Side-chain swaps in a minibinder against mitochondrial glutaredoxin-2

A proline, lodged in a Cys-Pro-His-Cys motif, was the landmark of this site on mitochondrial glutaredoxin-2, with histidines on either side and charged residues around the rim. All the structures and effects here came from comparing computer predictions, and none was measured.

Target sequence: MDSRVNITPEEYKAMGDHEKDGATSGSQEQEFVQDIVKNNRVVVFSKTHCPHCDDSKMLLNNMGVDYKTVELDQLKEGSQVQNVLGTITDAKTVPRIFIDGQCVGGNSDLKNLNKTGALKTLLNN

Starting binder, 90 residues: MNLEDVKEMTKILEKIAKDYPEYQEDVIKIMAQYIKQTDDIDIKLLASEKIIKYADILANNPKLSEFERESAKSDKEQYEELYERYKKLQ

Computed backbone of the complex, before any changes:
Amino acid sequence: MDSRVNITPEEYKAMGDHEKDGATSGSQEQEFVQDIVKNNRVVVFSKTHCPHCDDSKMLLNNMGVDYKTVELDQLKEGSQVQNVLGTITDAKTVPRIFIDGQCVGGNSDLKNLNKTGALKTLLNN
Amino acid sequence: MNLEDVKEMTKILEKIAKDYPEYQEDVIKIMAQYIKQTDDIDIKLLASEKIIKYADILANNPKLSEFERESAKSDKEQYEELYERYKKLQ
Repeated sequence: MDSRVNITPEEYKAMGDHEKDGATSGSQEQEFVQDIVKNNRVVVFSKTHCPHCDDSKMLLNNMGVDYKTVELDQLKEGSQVQNVLGTITDAKTVPRIFIDGQCVGGNSDLKNLNKTGALKTLLNN
Repeated sequence: MNLEDVKEMTKILEKIAKDYPEYQEDVIKIMAQYIKQTDDIDIKLLASEKIIKYADILANNPKLSEFERESAKSDKEQYEELYERYKKLQ
């Protein structure tokens, strides 16, 4: 069982405690999003009570894909993180899925990529 | 888990949420856990119906932020789709 697919509140706080960019215009939440999508090949921003998020996770699980999950409803700063997603992507709804640092969309987008074979191509790079 | 126990607990939770509206989101979370923990379609139907109810209340609550209302609206829409799937399995 892969118990390390979720970012914990402690991991989130630890990432934000490092003073890498001091006086930049970015928020802590923006830096968190940028860092996690840069350092993890597949990231799913999610909520624990989200049927479309569950569908996306099931699709990735069935393909044997390793992904990192950020459960926004389990983070104190979850609403701020979700607002950042809305400013850097075309939507702030969950799921919000990133592959190789690029947003591929939500559940319907992931399903469409899978249906056309494009998802397998993206993940095999 | 059986349907009659879930109905009784739901009745208690709804009374709490009526008297203490800050617990409306907790009703949603508890109902979502019921859905994940059972194969009983009648429980899934009951739970999703209640999630839709409270998500709608939250989506229209002017005391919440626009973000919180939009999040609740998304929850409502997703559980409406799920409810229709469960109805077809009945």

The binder met the target mainly through its helix 4, with help from helix 2. Each design was made from the best one so far, which I call the baseline, and judged against it.

1. Binder Glu81, in helix 4, was swapped to Thr. The glutamate had hydrogen-bonded to target His52. Once this variant was adopted, the binder was predicted to hold the target far more loosely, so the baseline stood. No reliable bound arrangement emerged. Threonine is short and branched near the backbone, so it probably could not reach the histidine, and it also suits a helix less well.

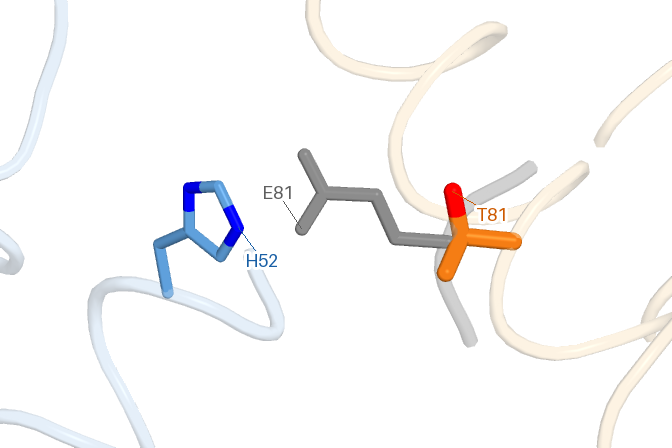
Glu81 to Thr beside target His52, with the old side chain in gray, the new one in orange and target residues in blue. Here and below, any dashes link polar atoms that lie close in one sampled model; the text follows the consensus of the predictions, so the two can differ.

2. This design combined Phe67 to Asn, Ser71 to Thr and Gln78 to Leu, all in helix 4. Phe67 had rested against target Ser79 and Gln82, Ser71 had hydrogen-bonded to target Lys47, and Gln78 had lain on target Pro51 and His52, bonding to the latter's backbone. If I had to sum up the prediction, it'd be much worse, and the swaps were dropped. The binder's placement became uncertain. Leucine cannot make side-chain hydrogen bonds and asparagine offers little packing surface, but no single swap could be blamed.

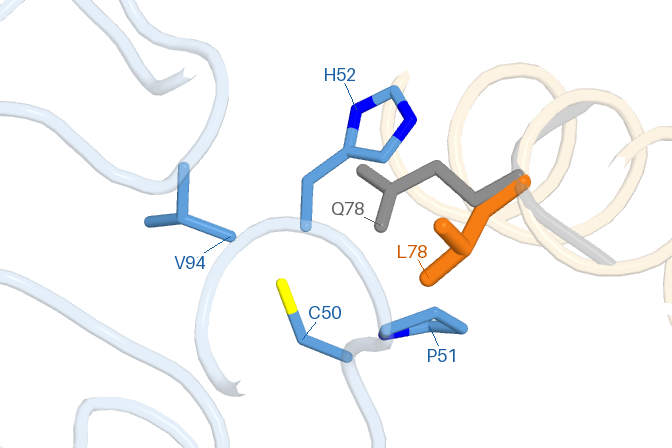
Gln78 to Leu, laid onto the earlier design's pose, with target Cys50, Pro51, His52 and Val94.

3. Binder Tyr79 to Thr replaced a helix 4 ring that had leaned on target His49 and Pro51. Introducing it lowered the predicted affinity, and tyrosine stayed. There was no trustworthy complex to inspect. Aromatic rings pack well against both proline and histidine, and threonine was presumably too small to cover them.

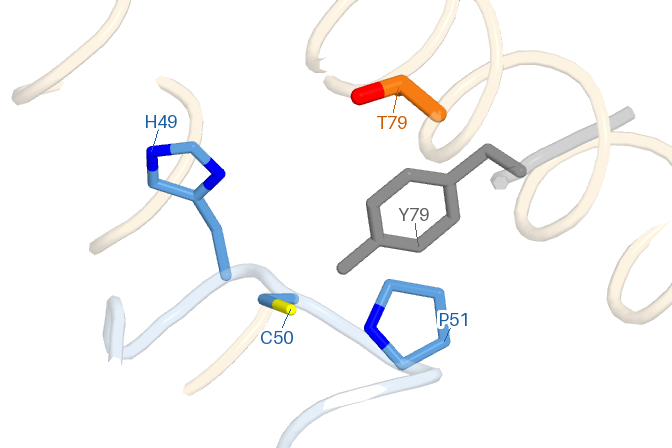
Tyr79 to Thr near target His49, Cys50 and Pro51.

4. Lys36 to Ser in helix 2 came with Leu82 to Met and Arg85 to Asp in helix 4. Lys36 had hydrogen-bonded to the backbone of target Thr48, Leu82 had touched target Pro51, and Arg85 had formed a salt bridge with target Asp55. With these adopted, modelled binding was far weaker, and the baseline was kept. The binder found no convincing position. Serine lacks lysine's reach, and Asp85 would face a like charge, though their separate costs remained unknown.

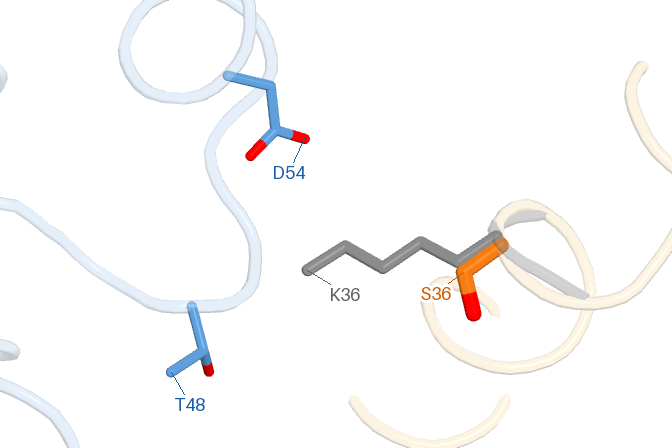
Lys36 to Ser, laid onto the earlier design's pose, with target Thr48 and Asp54.

5. Binder Ala32 to Leu enlarged a helix 2 residue that had sat against target His49. My verdict on the computed result would be much worse, so alanine remained. The complex could no longer be modelled with confidence. When a lone methyl group already touches the target, there may be no room for more, and leucine likely crowded the histidine.

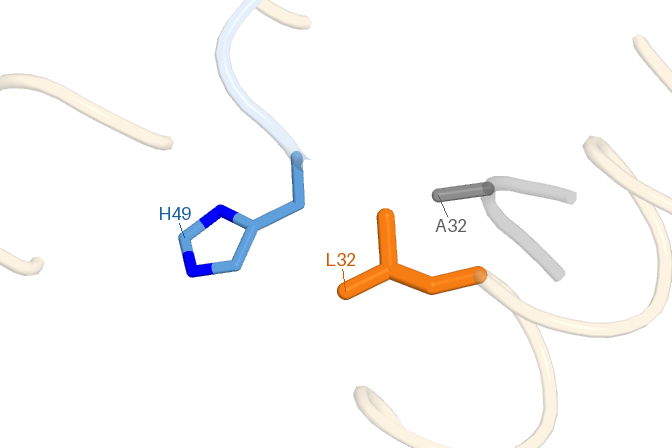
Ala32 to Leu beside target His49.

6. Helix 4 received Glu68 to Asp, Ser71 to Asp and Ser74 to Asp. Glu68 had made no lasting target contact, Ser71 had its hydrogen bond to target Lys47, and Ser74 had grazed target Thr93. Introducing the trio raised the predicted affinity greatly, making this the new baseline. Asp71 now formed a salt bridge with Lys47, Asp74 brushed target Thr93 and Val94, and Asp68 still had no steady partner. Pairing an acid with the lysine was a plausible source of the gain, but the swaps were not separated.

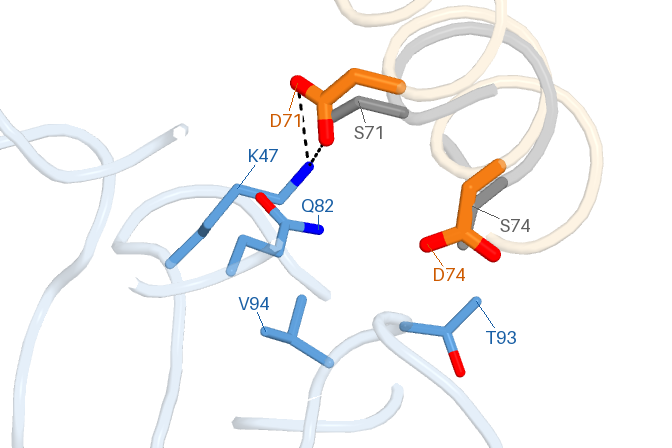
Ser71 to Asp and Ser74 to Asp, with target Lys47, Gln82, Thr93 and Val94.

7. Binder Lys63 to Asn altered a loop residue with no stable target contact. Once it was adopted, the binder was expected to bind about as before, and the swap was not carried forward. Asn63 did not engage the target either, which probably explained the indifference. Elsewhere, binder Asp71 gained a hydrogen bond to target Gln82 and binder Tyr79 settled against target His49, without evident benefit.

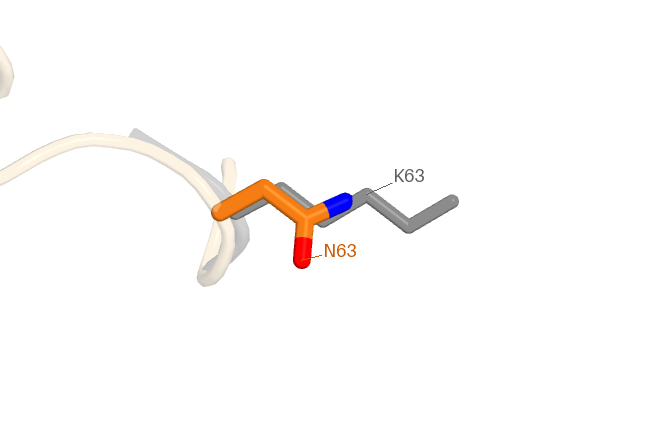
Lys63 to Asn, with no target residue close enough to draw.

8. Binder Ala47 to Gly removed a methyl group in helix 3, where the alanine had no regular contact with the target. In a word, the prediction was better, and this became the baseline. Gly47 also stayed clear of the target, but binder Lys29 now packed and formed a salt bridge with target Asp73, and binder Tyr79 hydrogen-bonded to the backbone of target His49. Perhaps the helices settled differently. Glycine usually destabilizes a helix, so I would not generalize from this indirect effect.

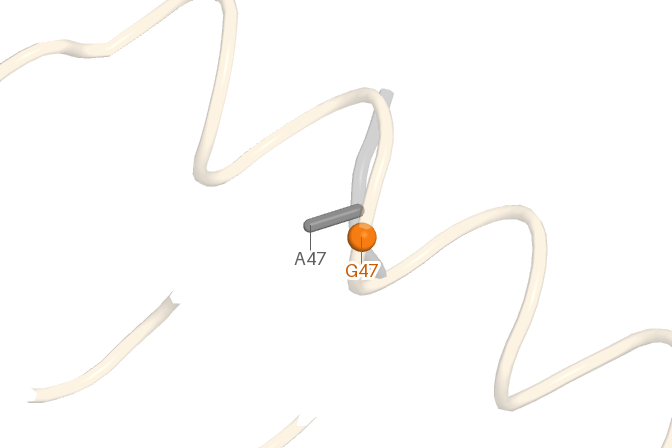
Ala47 to Gly, with no target residue near enough to show.

9. Binder Glu70 to Asp shortened a helix 4 acid that had been paired with target Lys92. Introducing it left the predicted affinity about level, so Glu70 was retained. Aspartate made the same salt bridge. The long, flexible lysine could presumably accommodate either length of acid.

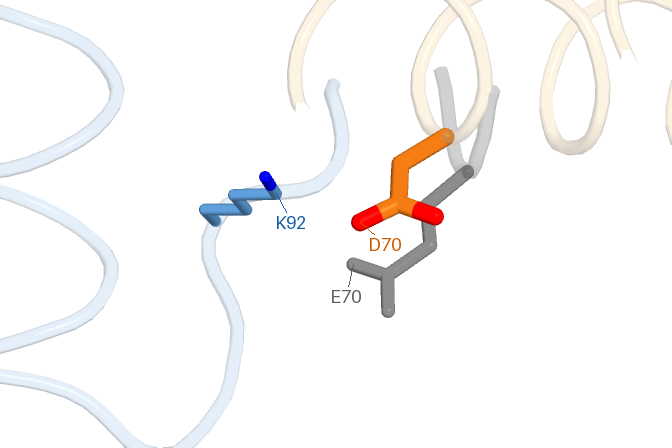
Glu70 to Asp opposite target Lys92.

10. Binder Phe67 to His changed the helix 4 ring that by now lay across target Ser79, Gln82, Asn83 and Lys92. With histidine in place, modelled binding was much as before, and the baseline did not move. His67 packed only against Ser79. This patch was polar and apparently accepted a smaller, more polar ring, even with less contact.

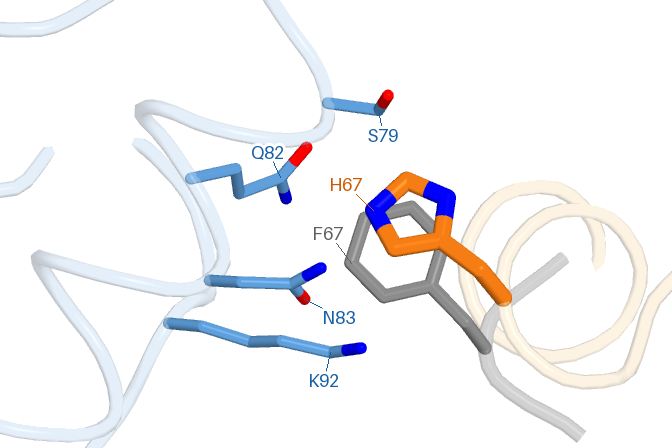
Phe67 to His, with target Ser79, Gln82, Asn83 and Lys92.

11. Binder Gln78 to Glu turned an amide into an acid in helix 4. The glutamine had packed against target Pro51 and His52 and hydrogen-bonded to the backbones of His52 and Val94. Summed up, the prediction was much worse, and glutamine stayed. Glu78 preserved the packing and the His52 bond but lost the bond to Val94. An amide both donates and accepts hydrogen bonds, whereas a carboxylate only accepts them. Losing the donor, while pressing a charge into the interface, probably accounted for the drop.

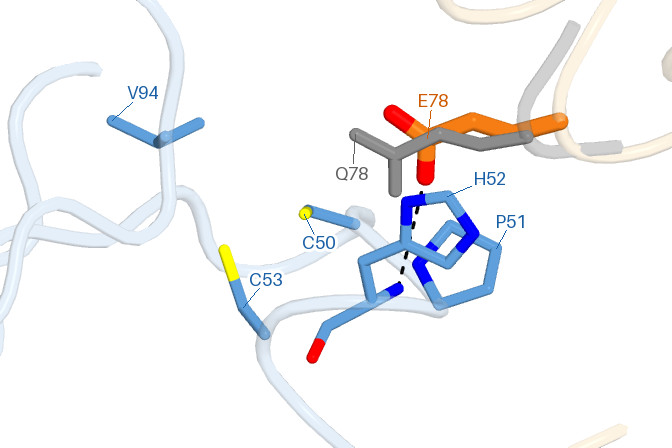
Gln78 to Glu among target Cys50, Pro51, His52, Cys53 and Val94.

12. Lys29 to Glu in helix 2 joined Tyr79 to Ile and Leu82 to Tyr in helix 4. Lys29 had touched target His49 and paired with Asp73, Tyr79 had bonded to the His49 backbone, and both Tyr79 and Leu82 had contacted target Pro51. Introducing the set sharply lowered the predicted affinity, and it was discarded. No dependable binding geometry remained. Glu29 could have repelled Asp73, and isoleucine lacks tyrosine's ring and hydroxyl, but each swap's share was unresolved.

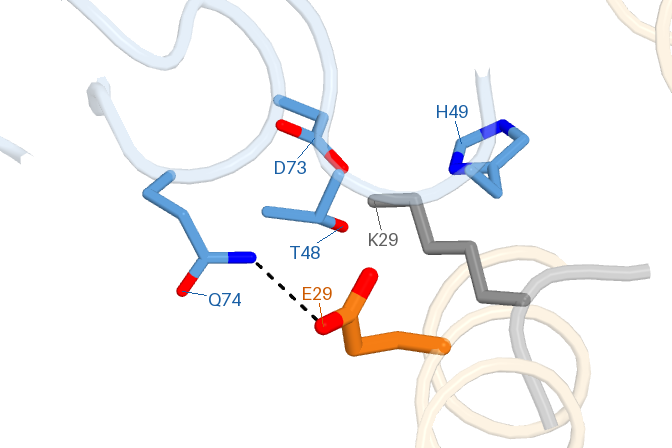
Lys29 to Glu, with target Thr48, His49, Asp73 and Gln74.

13. Binder Phe67 to Glu put an acid where the ring had covered target Ser79, Gln82, Asn83 and Lys92. Once it was adopted, the binder was predicted to bind more loosely, so Phe67 was kept. Glu67 only skimmed Asn83 and Lys92, and binder Glu70 lost its salt bridge to Lys92. Given that histidine had been tolerated, the position seemed to prefer a ring, and the extra acid may have disturbed the neighboring charge pair.

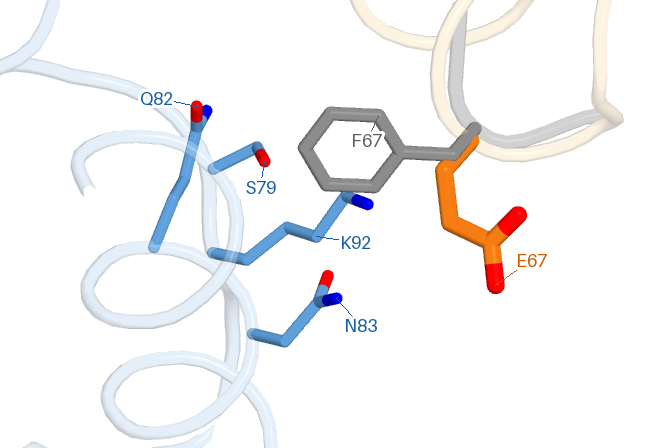
Phe67 to Glu, with target Ser79, Gln82, Asn83 and Lys92.

14. Binder Leu82 to Phe changed a helix 4 residue that had nestled against target Pro51. My word for the computed outcome would be better, and the design became the baseline. Yet Phe82 made only glancing contact with the proline, so the contacts did not explain the gain. The ring might have improved packing within the binder, but that was a guess.

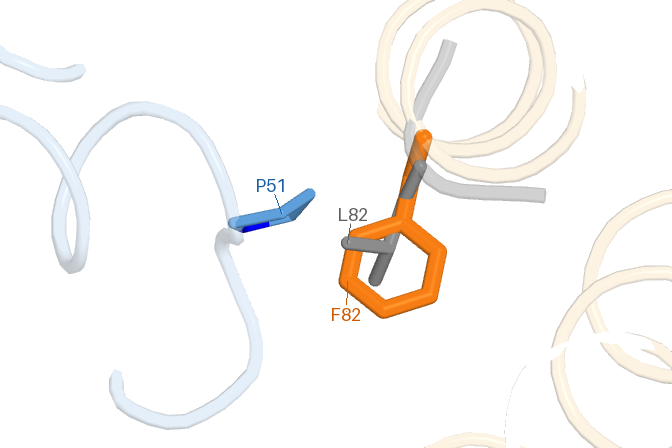
Leu82 to Phe near target Pro51.

15. Binder Asp71 to Leu replaced the helix 4 acid paired with target Lys47. Introducing it reduced the expected affinity, and aspartate was retained. Leu71 packed against target Gln82 and Lys92, and binder Glu70 also came to rest on Lys92. However, the Lys47 salt bridge vanished, as did the links from binder Lys29 to target Asp73, binder Phe67 to target Ser79 and binder Asp75 to target His49. Greasy contact seemed a poor substitute for a charge pair that may have kept the binder aligned.

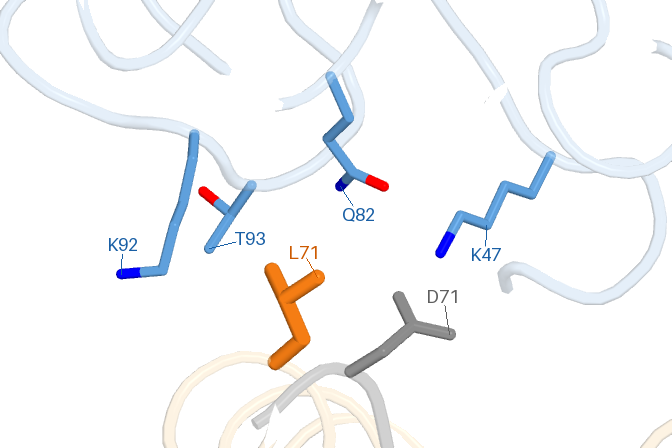
Asp71 to Leu, with target Lys47, Gln82, Lys92 and Thr93.

16. Binder Asp75 to Pro fell in the middle of helix 4. The aspartate, originally paired with target Lys47, was by then hydrogen-bonded to target His49. With proline adopted, predicted binding was far looser, and the baseline held. No credible docked structure resulted. Proline could not supply that bond and, lacking a backbone NH, probably distorted the main binding helix.

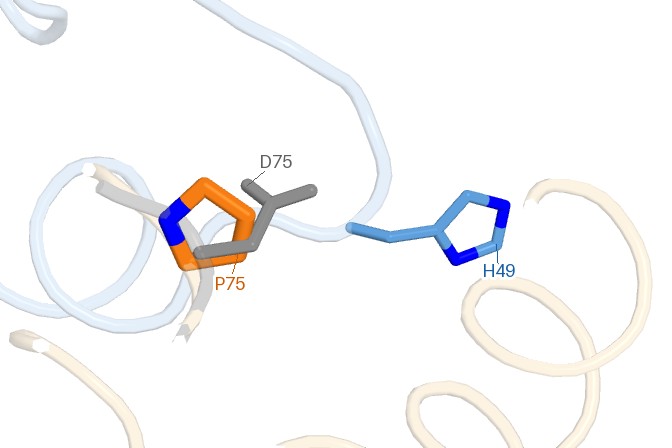
Asp75 to Pro beside target His49.

17. Lys29 to His in helix 2 accompanied Phe67 to Gln and Tyr79 to Val in helix 4. Lys29 had engaged target His49 and Asp73, Phe67 had spanned target Ser79, Gln82, Asn83 and Lys92, and Tyr79 had contacted target His49 and Pro51. If I had to sum up this prediction, it'd be much worse, and none of the swaps was kept. The binder's position was again unclear. Giving up two rings and a dependable positive charge plausibly cost too much, though the effects could not be untangled.

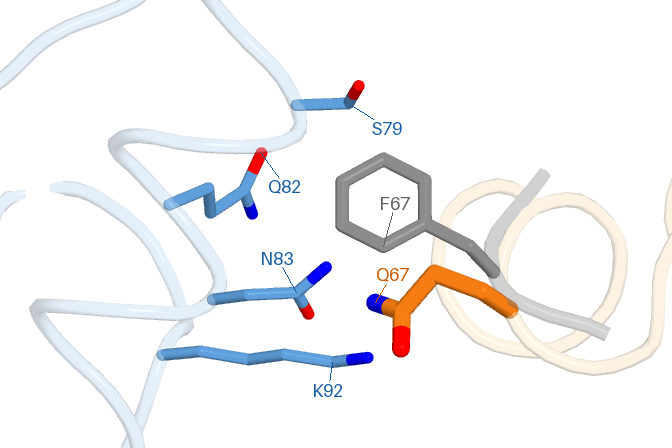
Phe67 to Gln, laid onto the earlier design's pose, with target Ser79, Gln82, Asn83 and Lys92.

The best overall was design 14, which carried Ala47 to Gly, Glu68 to Asp, Ser71 to Asp, Ser74 to Asp and Leu82 to Phe. It was predicted to bind far better than the starting binder, with a confidently modelled interface.

Final sequence: MNLEDVKEMTKILEKIAKDYPEYQEDVIKIMAQYIKQTDDIDIKLLGSEKIIKYADILANNPKLSEFDREDAKDDKEQYEEFYERYKKLQ

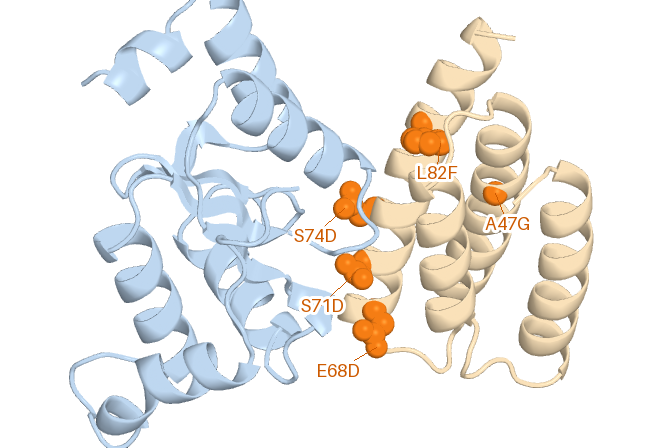
The whole final complex, with the target in pale blue, the binder in pale orange and side chains that differ from the start as orange spheres.

So what did this target want? Around target His49, Pro51 and His52, the predictions favored a close fit with specific hydrogen bonds: a neutral amide at binder position 78, tyrosine at 79, a long glutamate at 81, aspartate at 75 and a small alanine at 32. Phe82 and Gly47 were favored too, for less clear reasons.

Around the rim, they favored complementary charges, with binder Asp71 facing target Lys47 and either acid at binder position 70 facing target Lys92. The final model also paired binder Lys29, Lys36 and Arg85 with target Asp73, Asp54 and Asp55, respectively, although those binder residues were never changed alone. Binder position 67 did best with a ring, either Phe or His.

The predictions argued against bulk at binder position 32, an acid at 67 or 78, leucine at 71, short branched side chains at 79 or 81, and proline in the middle of helix 4.